Biochemist: The binder covers a patch of strands and loops on a GH32 C-terminal domain-containing protein from the Burkholderia cepacia complex.

The target is: VDSATRALSAATRGVVQRLTVTIAPQHAARAGLIVRRSADGSIGTRIVYDTAKRTLTLDRSMSGATNFADTFSREHIVDLPLEHGQLRLEIVVDRGSVEVFANGGRVALTDLIFPPRDADRVAVFAEHGRATFSGLTVTQLEAGSDGHGACAAR

The starting minibinder, 90 residues long, is: SEVERIYEEKKRDIENSSLPEEIKREMLKALDGVYRRAEASPTPLLAVLALMRGFSRRGPDFADESGEVPKIFHNAFEKAKEFRRRLLRQ

Modelled complex:
Amino acid sequence: VDSATRALSAATRGVVQRLTVTIAPQHAARAGLIVRRSADGSIGTRIVYDTAKRTLTLDRSMSGATNFADTFSREHIVDLPLEHGQLRLEIVVDRGSVEVFANGGRVALTDLIFPPRDADRVAVFAEHGRATFSGLTVTQLEAGSDGHGACAAR
Amino acid sequence: SEVERIYEEKKRDIENSSLPEEIKREMLKALDGVYRRAEASPTPLLAVLALMRGFSRRGPDFADESGEVPKIFHNAFEKAKEFRRRLLRQ
Repeated sequence: VDSATRALSAATRGVVQRLTVTIAPQHAARAGLIVRRSADGSIGTRIVYDTAKRTLTLDRSMSGATNFADTFSREHIVDLPLEHGQLRLEIVVDRGSVEVFANGGRVALTDLIFPPRDADRVAVFAEHGRATFSGLTVTQLEAGSDGHGACAAR
Repeated sequence: SEVERIYEEKKRDIENSSLPEEIKREMLKALDGVYRRAEASPTPLLAVLALMRGFSRRGPDFADESGEVPKIFHNAFEKAKEFRRRLLRQ
């Protein structure tokens, strides 16, 4: 991916899913993924690696409803040096939560979000350069206790 | 327990909110379900994980334009995260 955002196929859409990917940021200023993305791209929760700062950010600033409390932090940032020029991510989306595990769990970030129901898309991106994405998997998870009391079929 | 304290606090927040009574009833029913699953867990860590999962799954069901619902769930989730952090540092 070179200075672009690439929407993944319709088969990857979902609201309860696990993603895995290895990112080689190379010369991109920033590289990462967007989960719970709307069709027009105006809503999305970003997982961003900043190459110069060597940080991983879970950025919920455009994730949906965000203005309901002053204590709703928009970004959570952690230091993450690359290993052999790469980072490995596991991302778990469970409707209103996003968890990011980096490099086998050395780093973990967890955020609550309030996205629109139809924000179910995934994209990958790189800014100001080319980054390589490998081993990208998207697994749709069964919506466990979705039997909201009234639903016997689940 | 910390899980019970979080539950009781959020129950009170819902009861004292300006939300319509029908919405309060549905939210309280959902909160009770989340708490019962957490209460059934064999360890404090598993209980708090069940609580957090419940908040993340049920919170979006009740989102409203006032922002009161997201505020209640955000606060609950942050308290649960803080408790999880304390348990993991042991």

Structural biologist: Binder helix 3 meets target D94 to S97, while helix 4 covers target F68, F72, L112 and F114 and reaches E99 and T110. All structures and binding outcomes here are predicted, not measured.

Biochemist: Is the binder mutant with G59->V and A63->M worse at binding?

Structural biologist: No, it is predicted to be better. Neither helix 3 position has a steady contact beforehand. Now V59 rests against target L112 and F114, and M63 against F114. Covering that hydrophobic patch probably helps, and both substitutions enter the baseline.

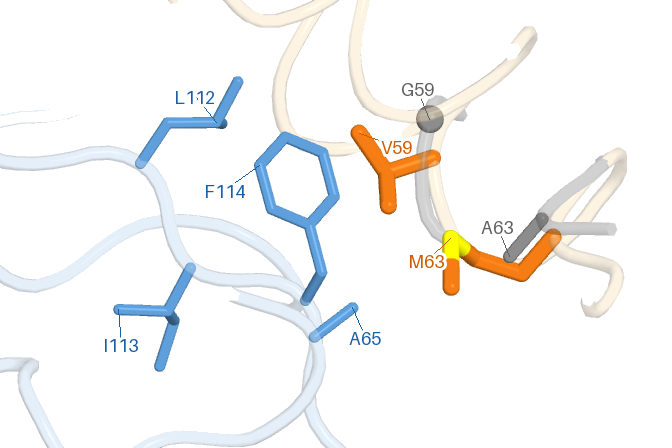
G59->V and A63->M, with old side chains gray, new ones orange, and target A65, L112, I113 and F114 blue. Only one of the repeated predictions is pictured each time, with dashes for its possible hydrogen bonds; the discussion ignores those that don't recur across predictions.

Biochemist: How does the mutant with L51->F and F83->Y compare with that baseline?

Structural biologist: It is predicted to bind more weakly, so the baseline stays. These positions, in helices 3 and 4, lack steady target contacts before and after. Binder S56 trades hydrogen bonds for packing at target G96 and S97, but the cause is unclear.

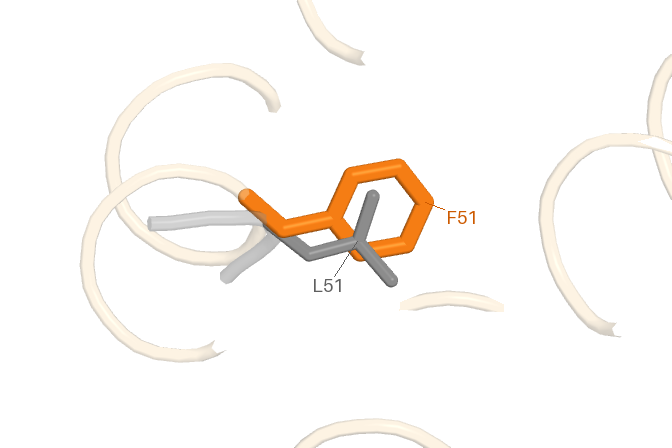
L51->F, with no target residue close enough to draw.

Biochemist: Do R57->M, D61->M and K81->S improve affinity?

Structural biologist: No, predicted affinity drops sharply, and no reliable pose emerges. In the baseline, R57 in helix 3 and K81 in helix 4 form salt bridges with target D94 and D111, while D61 only grazes the target. Removing those positive charges may be the cost.

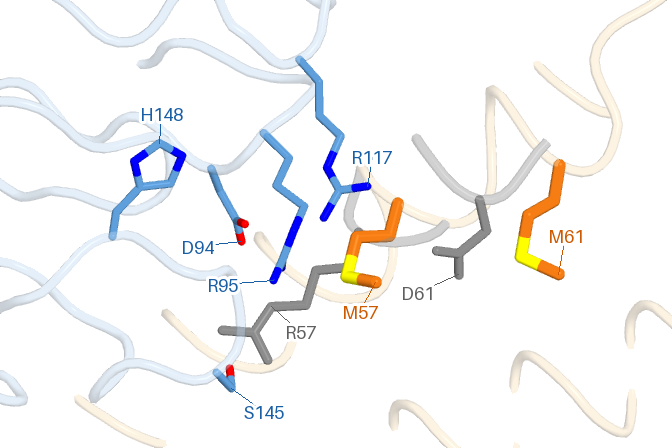
R57->M and D61->M with target D94, R95 and R117.

Biochemist: How do L49->W and R53->T affect the favorability of binding?

Structural biologist: It goes far down in the prediction, again without a dependable pose. In helix 3, L49 has no steady contact, but R53 pairs with target D94 and lies against H148. Either the lost arginine or the bulky tryptophan could be responsible.

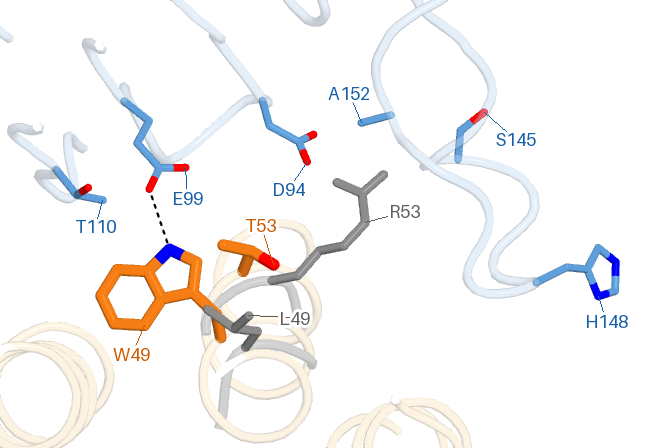
R53->T and L49->W with target D94, E99, H148 and A152.

Biochemist: After K10->M, L49->K and G67->P, does binding go down?

Structural biologist: No, it is predicted to rise greatly, and all three join the baseline. Unlike leucine, K49 hydrogen-bonds to the backbone of target R154 and packs against that residue. M10 in helix 1 has no steady contact, and P67 in helix 4 brushes target F68, as glycine does. Binder D61 also gains a salt bridge to target R95. K49 is the most visible explanation, but nothing isolates it.

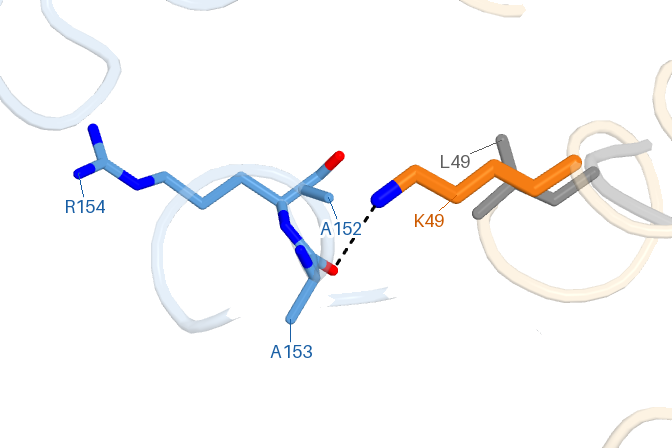
L49->K with target A152, A153 and R154.

Biochemist: Does binding get worse or better with L31->F, D61->E and M63->F?

Structural biologist: Much worse, the prediction says. E61 keeps the charge but loses the salt bridge to target R95. F63 still meets target F114, and position 31 in helix 2 stays off the interface. The lost bridge or a rigid ring at 63 may contribute.

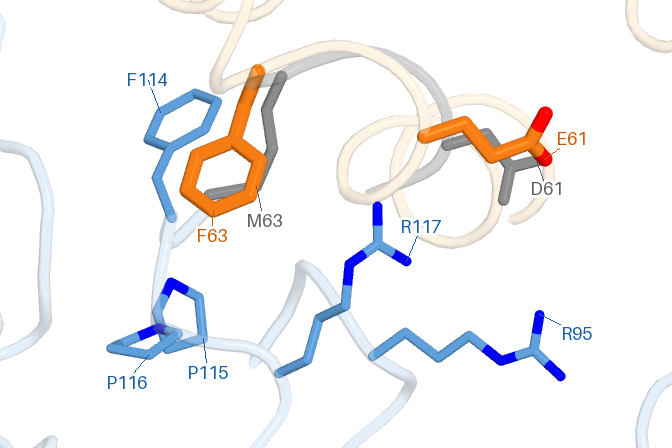
M63->F and D61->E with target R95, F114 and R117.

Biochemist: Is the mutant with R57->V and K81->D a worse binder?

Structural biologist: Yes, it is computed to be worse. V57 keeps a backbone hydrogen bond to target R95 but cannot pair with D94. D81 loses the lysine's links to target T110 and D111, and binder R84 disengages too. This acidic stretch seems to prefer positive partners.

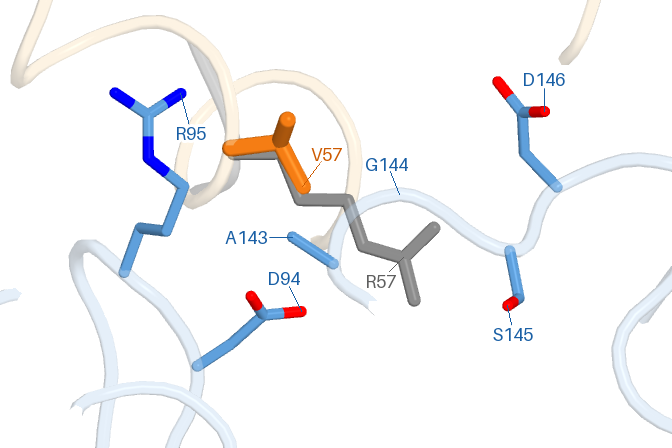
R57->V with target D94, R95 and A143.

Biochemist: Describe binding with S18->N and M63->W.

Structural biologist: It is predicted to be far weaker than the baseline's. Loop position 18 has no steady contact either way. W63 keeps target F114 and adds A65 and P115, so the extra packing doesn't explain the loss. The large ring may shift the helix, since binder S56 loses a hydrogen bond to target G96.

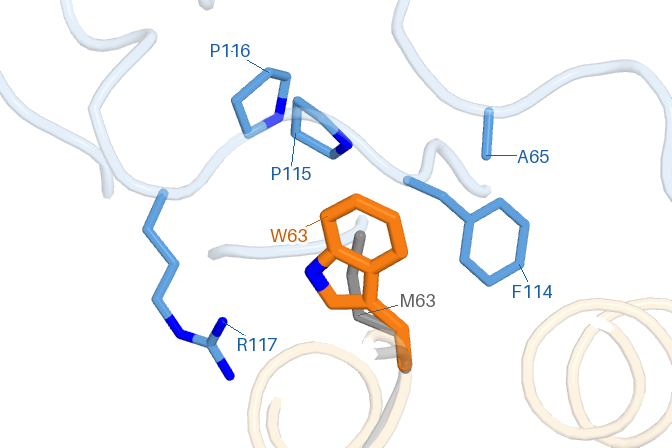
M63->W with target A65, F114 and P115.

Biochemist: Does affinity improve with F55->I and K71->A?

Structural biologist: Yes, predicted affinity improves, and both enter the baseline. I55 in helix 3 newly grazes target L112, while A71 in helix 4 still brushes target F68 but no longer A69. The benefit may be indirect: binder S56 and V59 settle against target G96, and V59 regains L112, although binder D61 loses its salt bridge.

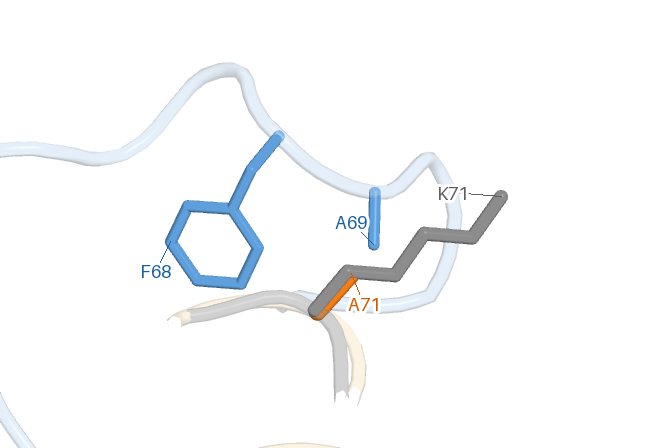
K71->A with target F68 and A69.

Biochemist: What do M63->Q, P70->H and H74->F do to the favorability of binding?

Structural biologist: It falls steeply in the model. Q63 exchanges packing against target F114 and P115 for a hydrogen bond to P115. In helix 4, H70 keeps proline's contacts and adds target A65, while F74 packs broadly but cannot make histidine's hydrogen bonds to target T71. Extra packing may be a poor replacement for those.

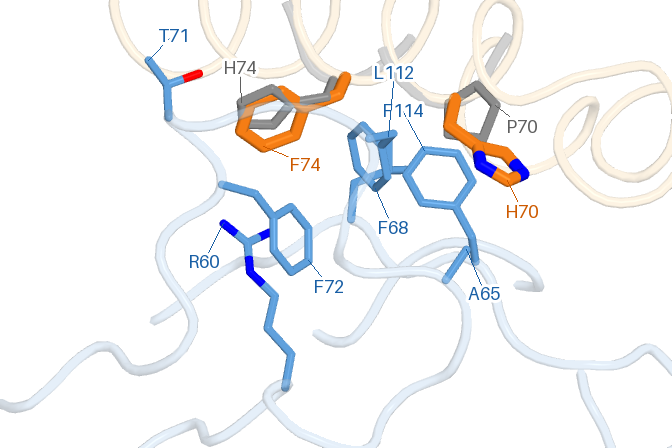
H74->F and P70->H with target F68, T71, F72 and F114.

Biochemist: Does binding go down after D64->G and R84->N?

Structural biologist: Yes, predicted binding goes far down. R84 in helix 4 forms a salt bridge with target E99 and a hydrogen bond with T110, and the short, neutral asparagine makes neither. Position 64 has no steady contact, though glycine could loosen helix 3.

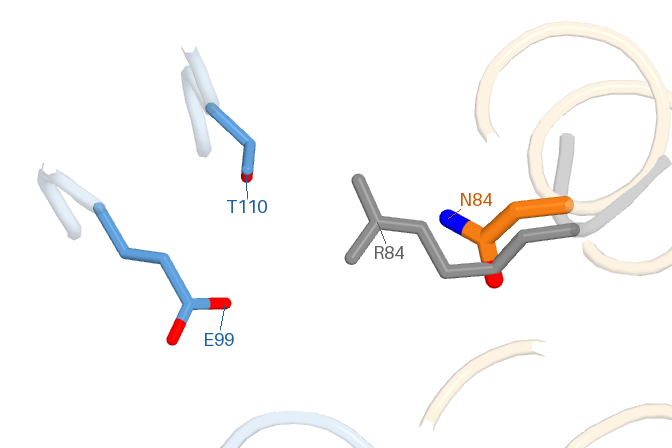
R84->N with target E99 and T110.

Biochemist: Is binding worse or better with D64->Q and F77->M?

Structural biologist: Much worse, by the prediction. F77 in helix 4 covers target T110 and L112, whereas methionine keeps only L112. Q64 merely skims target R117. A flat ring may suit this strand better than a flexible chain.

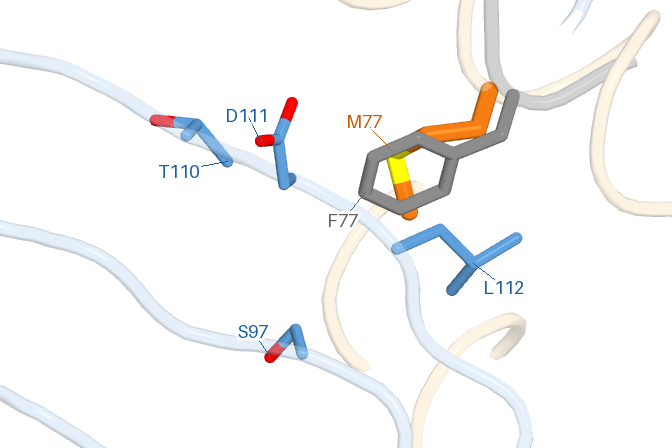
F77->M with target T110, D111 and L112.

Biochemist: Is the mutant with D61->F and F77->Y worse?

Structural biologist: No, it is predicted to be about equivalent, and the baseline stays. Y77 covers target T110 and L112 as phenylalanine does, which supports a preference for a ring. Position 61 remains marginal, with F61 just brushing target R95 and R117.

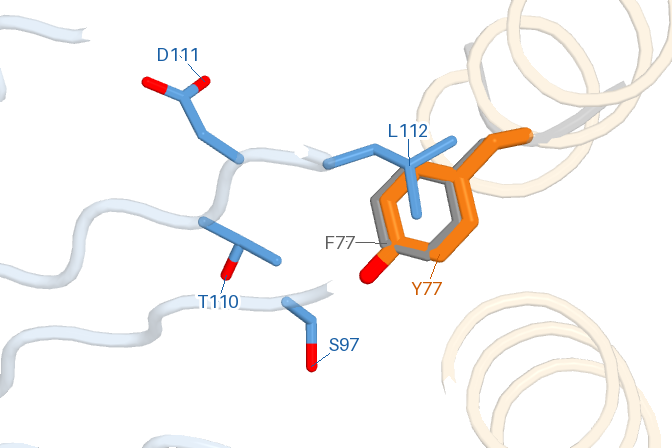
F77->Y with target T110, D111 and L112.

Biochemist: How does the mutant with R57->D and M63->L bind?

Structural biologist: Far more weakly than the baseline, in the model. D57 pairs with target R95 instead of D94, and binder S56 loses hydrogen bonds to target D94 and G96. L63 loses methionine's hold on target F114 and P115. The charge reversal may pull helix 3 out of position.

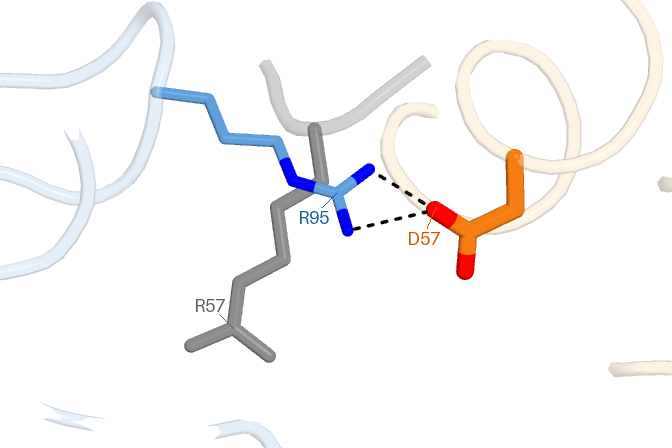
R57->D with target R95, the old binder laid onto the new pose.

Biochemist: Can you tell me whether P70->I and R84->M improve affinity?

Structural biologist: They don't; computed affinity drops heavily. I70 retains proline's contacts with target F68 and F114, but M84 loses target E99 and T110. That again suggests arginine matters, although replacing proline could also alter the backbone.

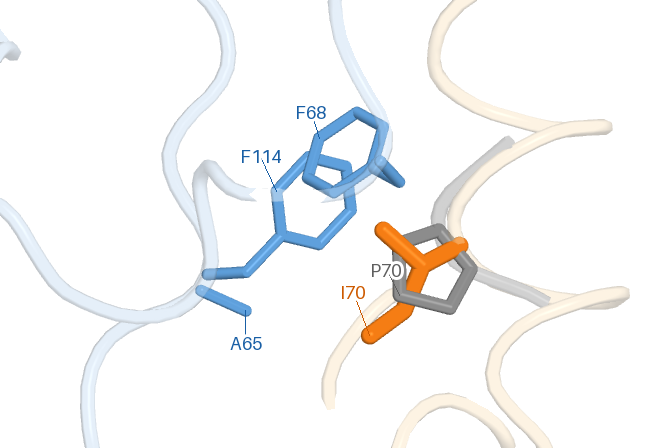
P70->I with target A65, F68 and F114.

Biochemist: How is the favorability of binding affected by V59->L and H74->L?

Structural biologist: It is predicted to fall a long way. L59 keeps target L112 and F114 but loses G96. L74 touches target F72 and L112, giving up F68 and the hydrogen bonds to T71. Like phenylalanine at 74, leucine lacks the polar atoms that T71 appears to need.

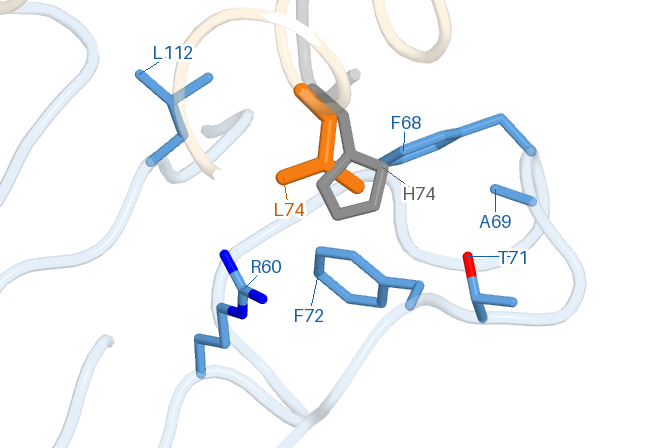
H74->L with target F68, T71, F72 and L112.

Biochemist: After M52->D and M63->R, does binding decline?

Structural biologist: Yes, a large decline is predicted. R63 preserves packing with target F114 and P115 and adds hydrogen bonds to their backbone, while D52 in helix 3 loses a faint touch on target T110. These contacts explain little, but charges beside a hydrophobic patch may pay heavily to shed water.

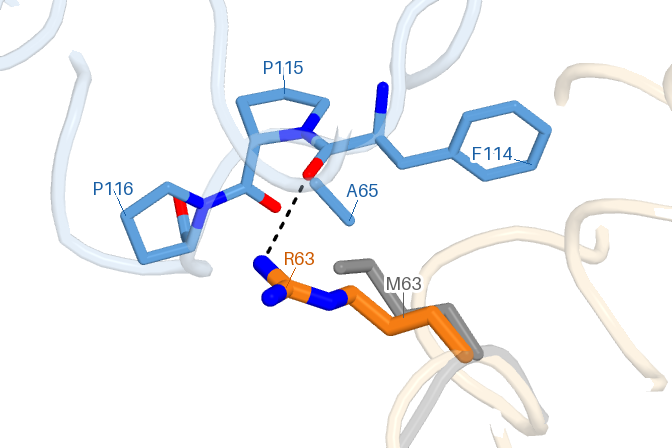
M63->R with target A65, F114, P115 and P116.

Biochemist: Do S56->R and M63->W make binding worse or better?

Structural biologist: Far worse, according to the prediction. In helix 3, the small S56 hydrogen-bonds with target D94, G96 and S97. Arginine reaches target E99 but gives up those bonds, and binder R57 loses target D94. Crowding is plausible, though W63, still against target F114 and P115, also appears in an earlier weakened mutant.

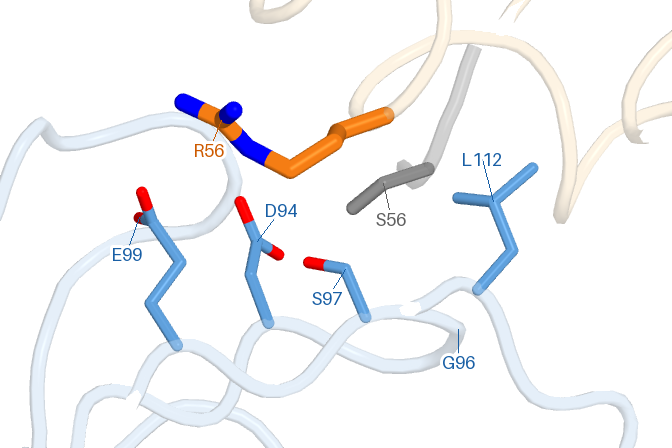
S56->R with target D94, G96, S97 and E99.

Biochemist: Which design is best overall?

Structural biologist: The one carrying K10->M, L49->K, F55->I, G59->V, A63->M, G67->P and K71->A. It is predicted to bind far better than the start, with a confidently modelled interface.

Its sequence is: SEVERIYEEMKRDIENSSLPEEIKREMLKALDGVYRRAEASPTPLLAVKALMRGISRRVPDFMDESPEVPAIFHNAFEKAKEFRRRLLRQ

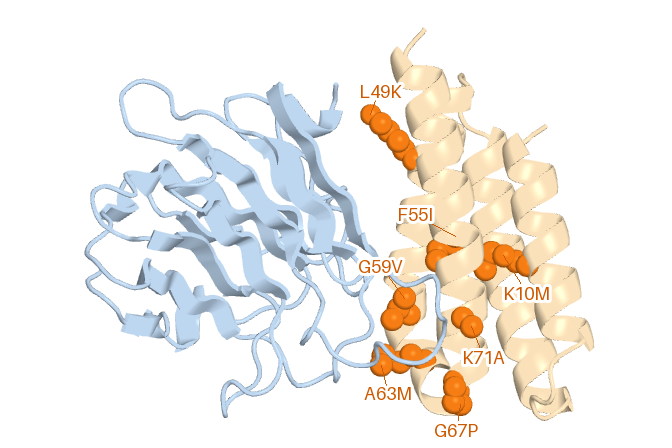
The final complex, with the target pale blue, the binder pale orange, and side chains that differ from the start as orange spheres.

Biochemist: What does this target want from a binder?

Structural biologist: The predictions favor a hydrophobic center with positive charges around it. Binder V59, M63, P70 and F73 gather on target F114, and phenylalanine or tyrosine at 77 covers target T110 and L112. Binder R57, K81 and R84 pair with target D94, D111 and E99, while K49 and R53 hydrogen-bond to target R154 and H148. A small serine at 56 fits against target G96, and histidine at 74 bonds to target T71.

They disfavor removing those positive charges, enlarging 56, making 74 nonpolar, losing the ring at 77, or replacing methionine at 63. Every mutant combines substitutions, so each single-position preference remains an inference.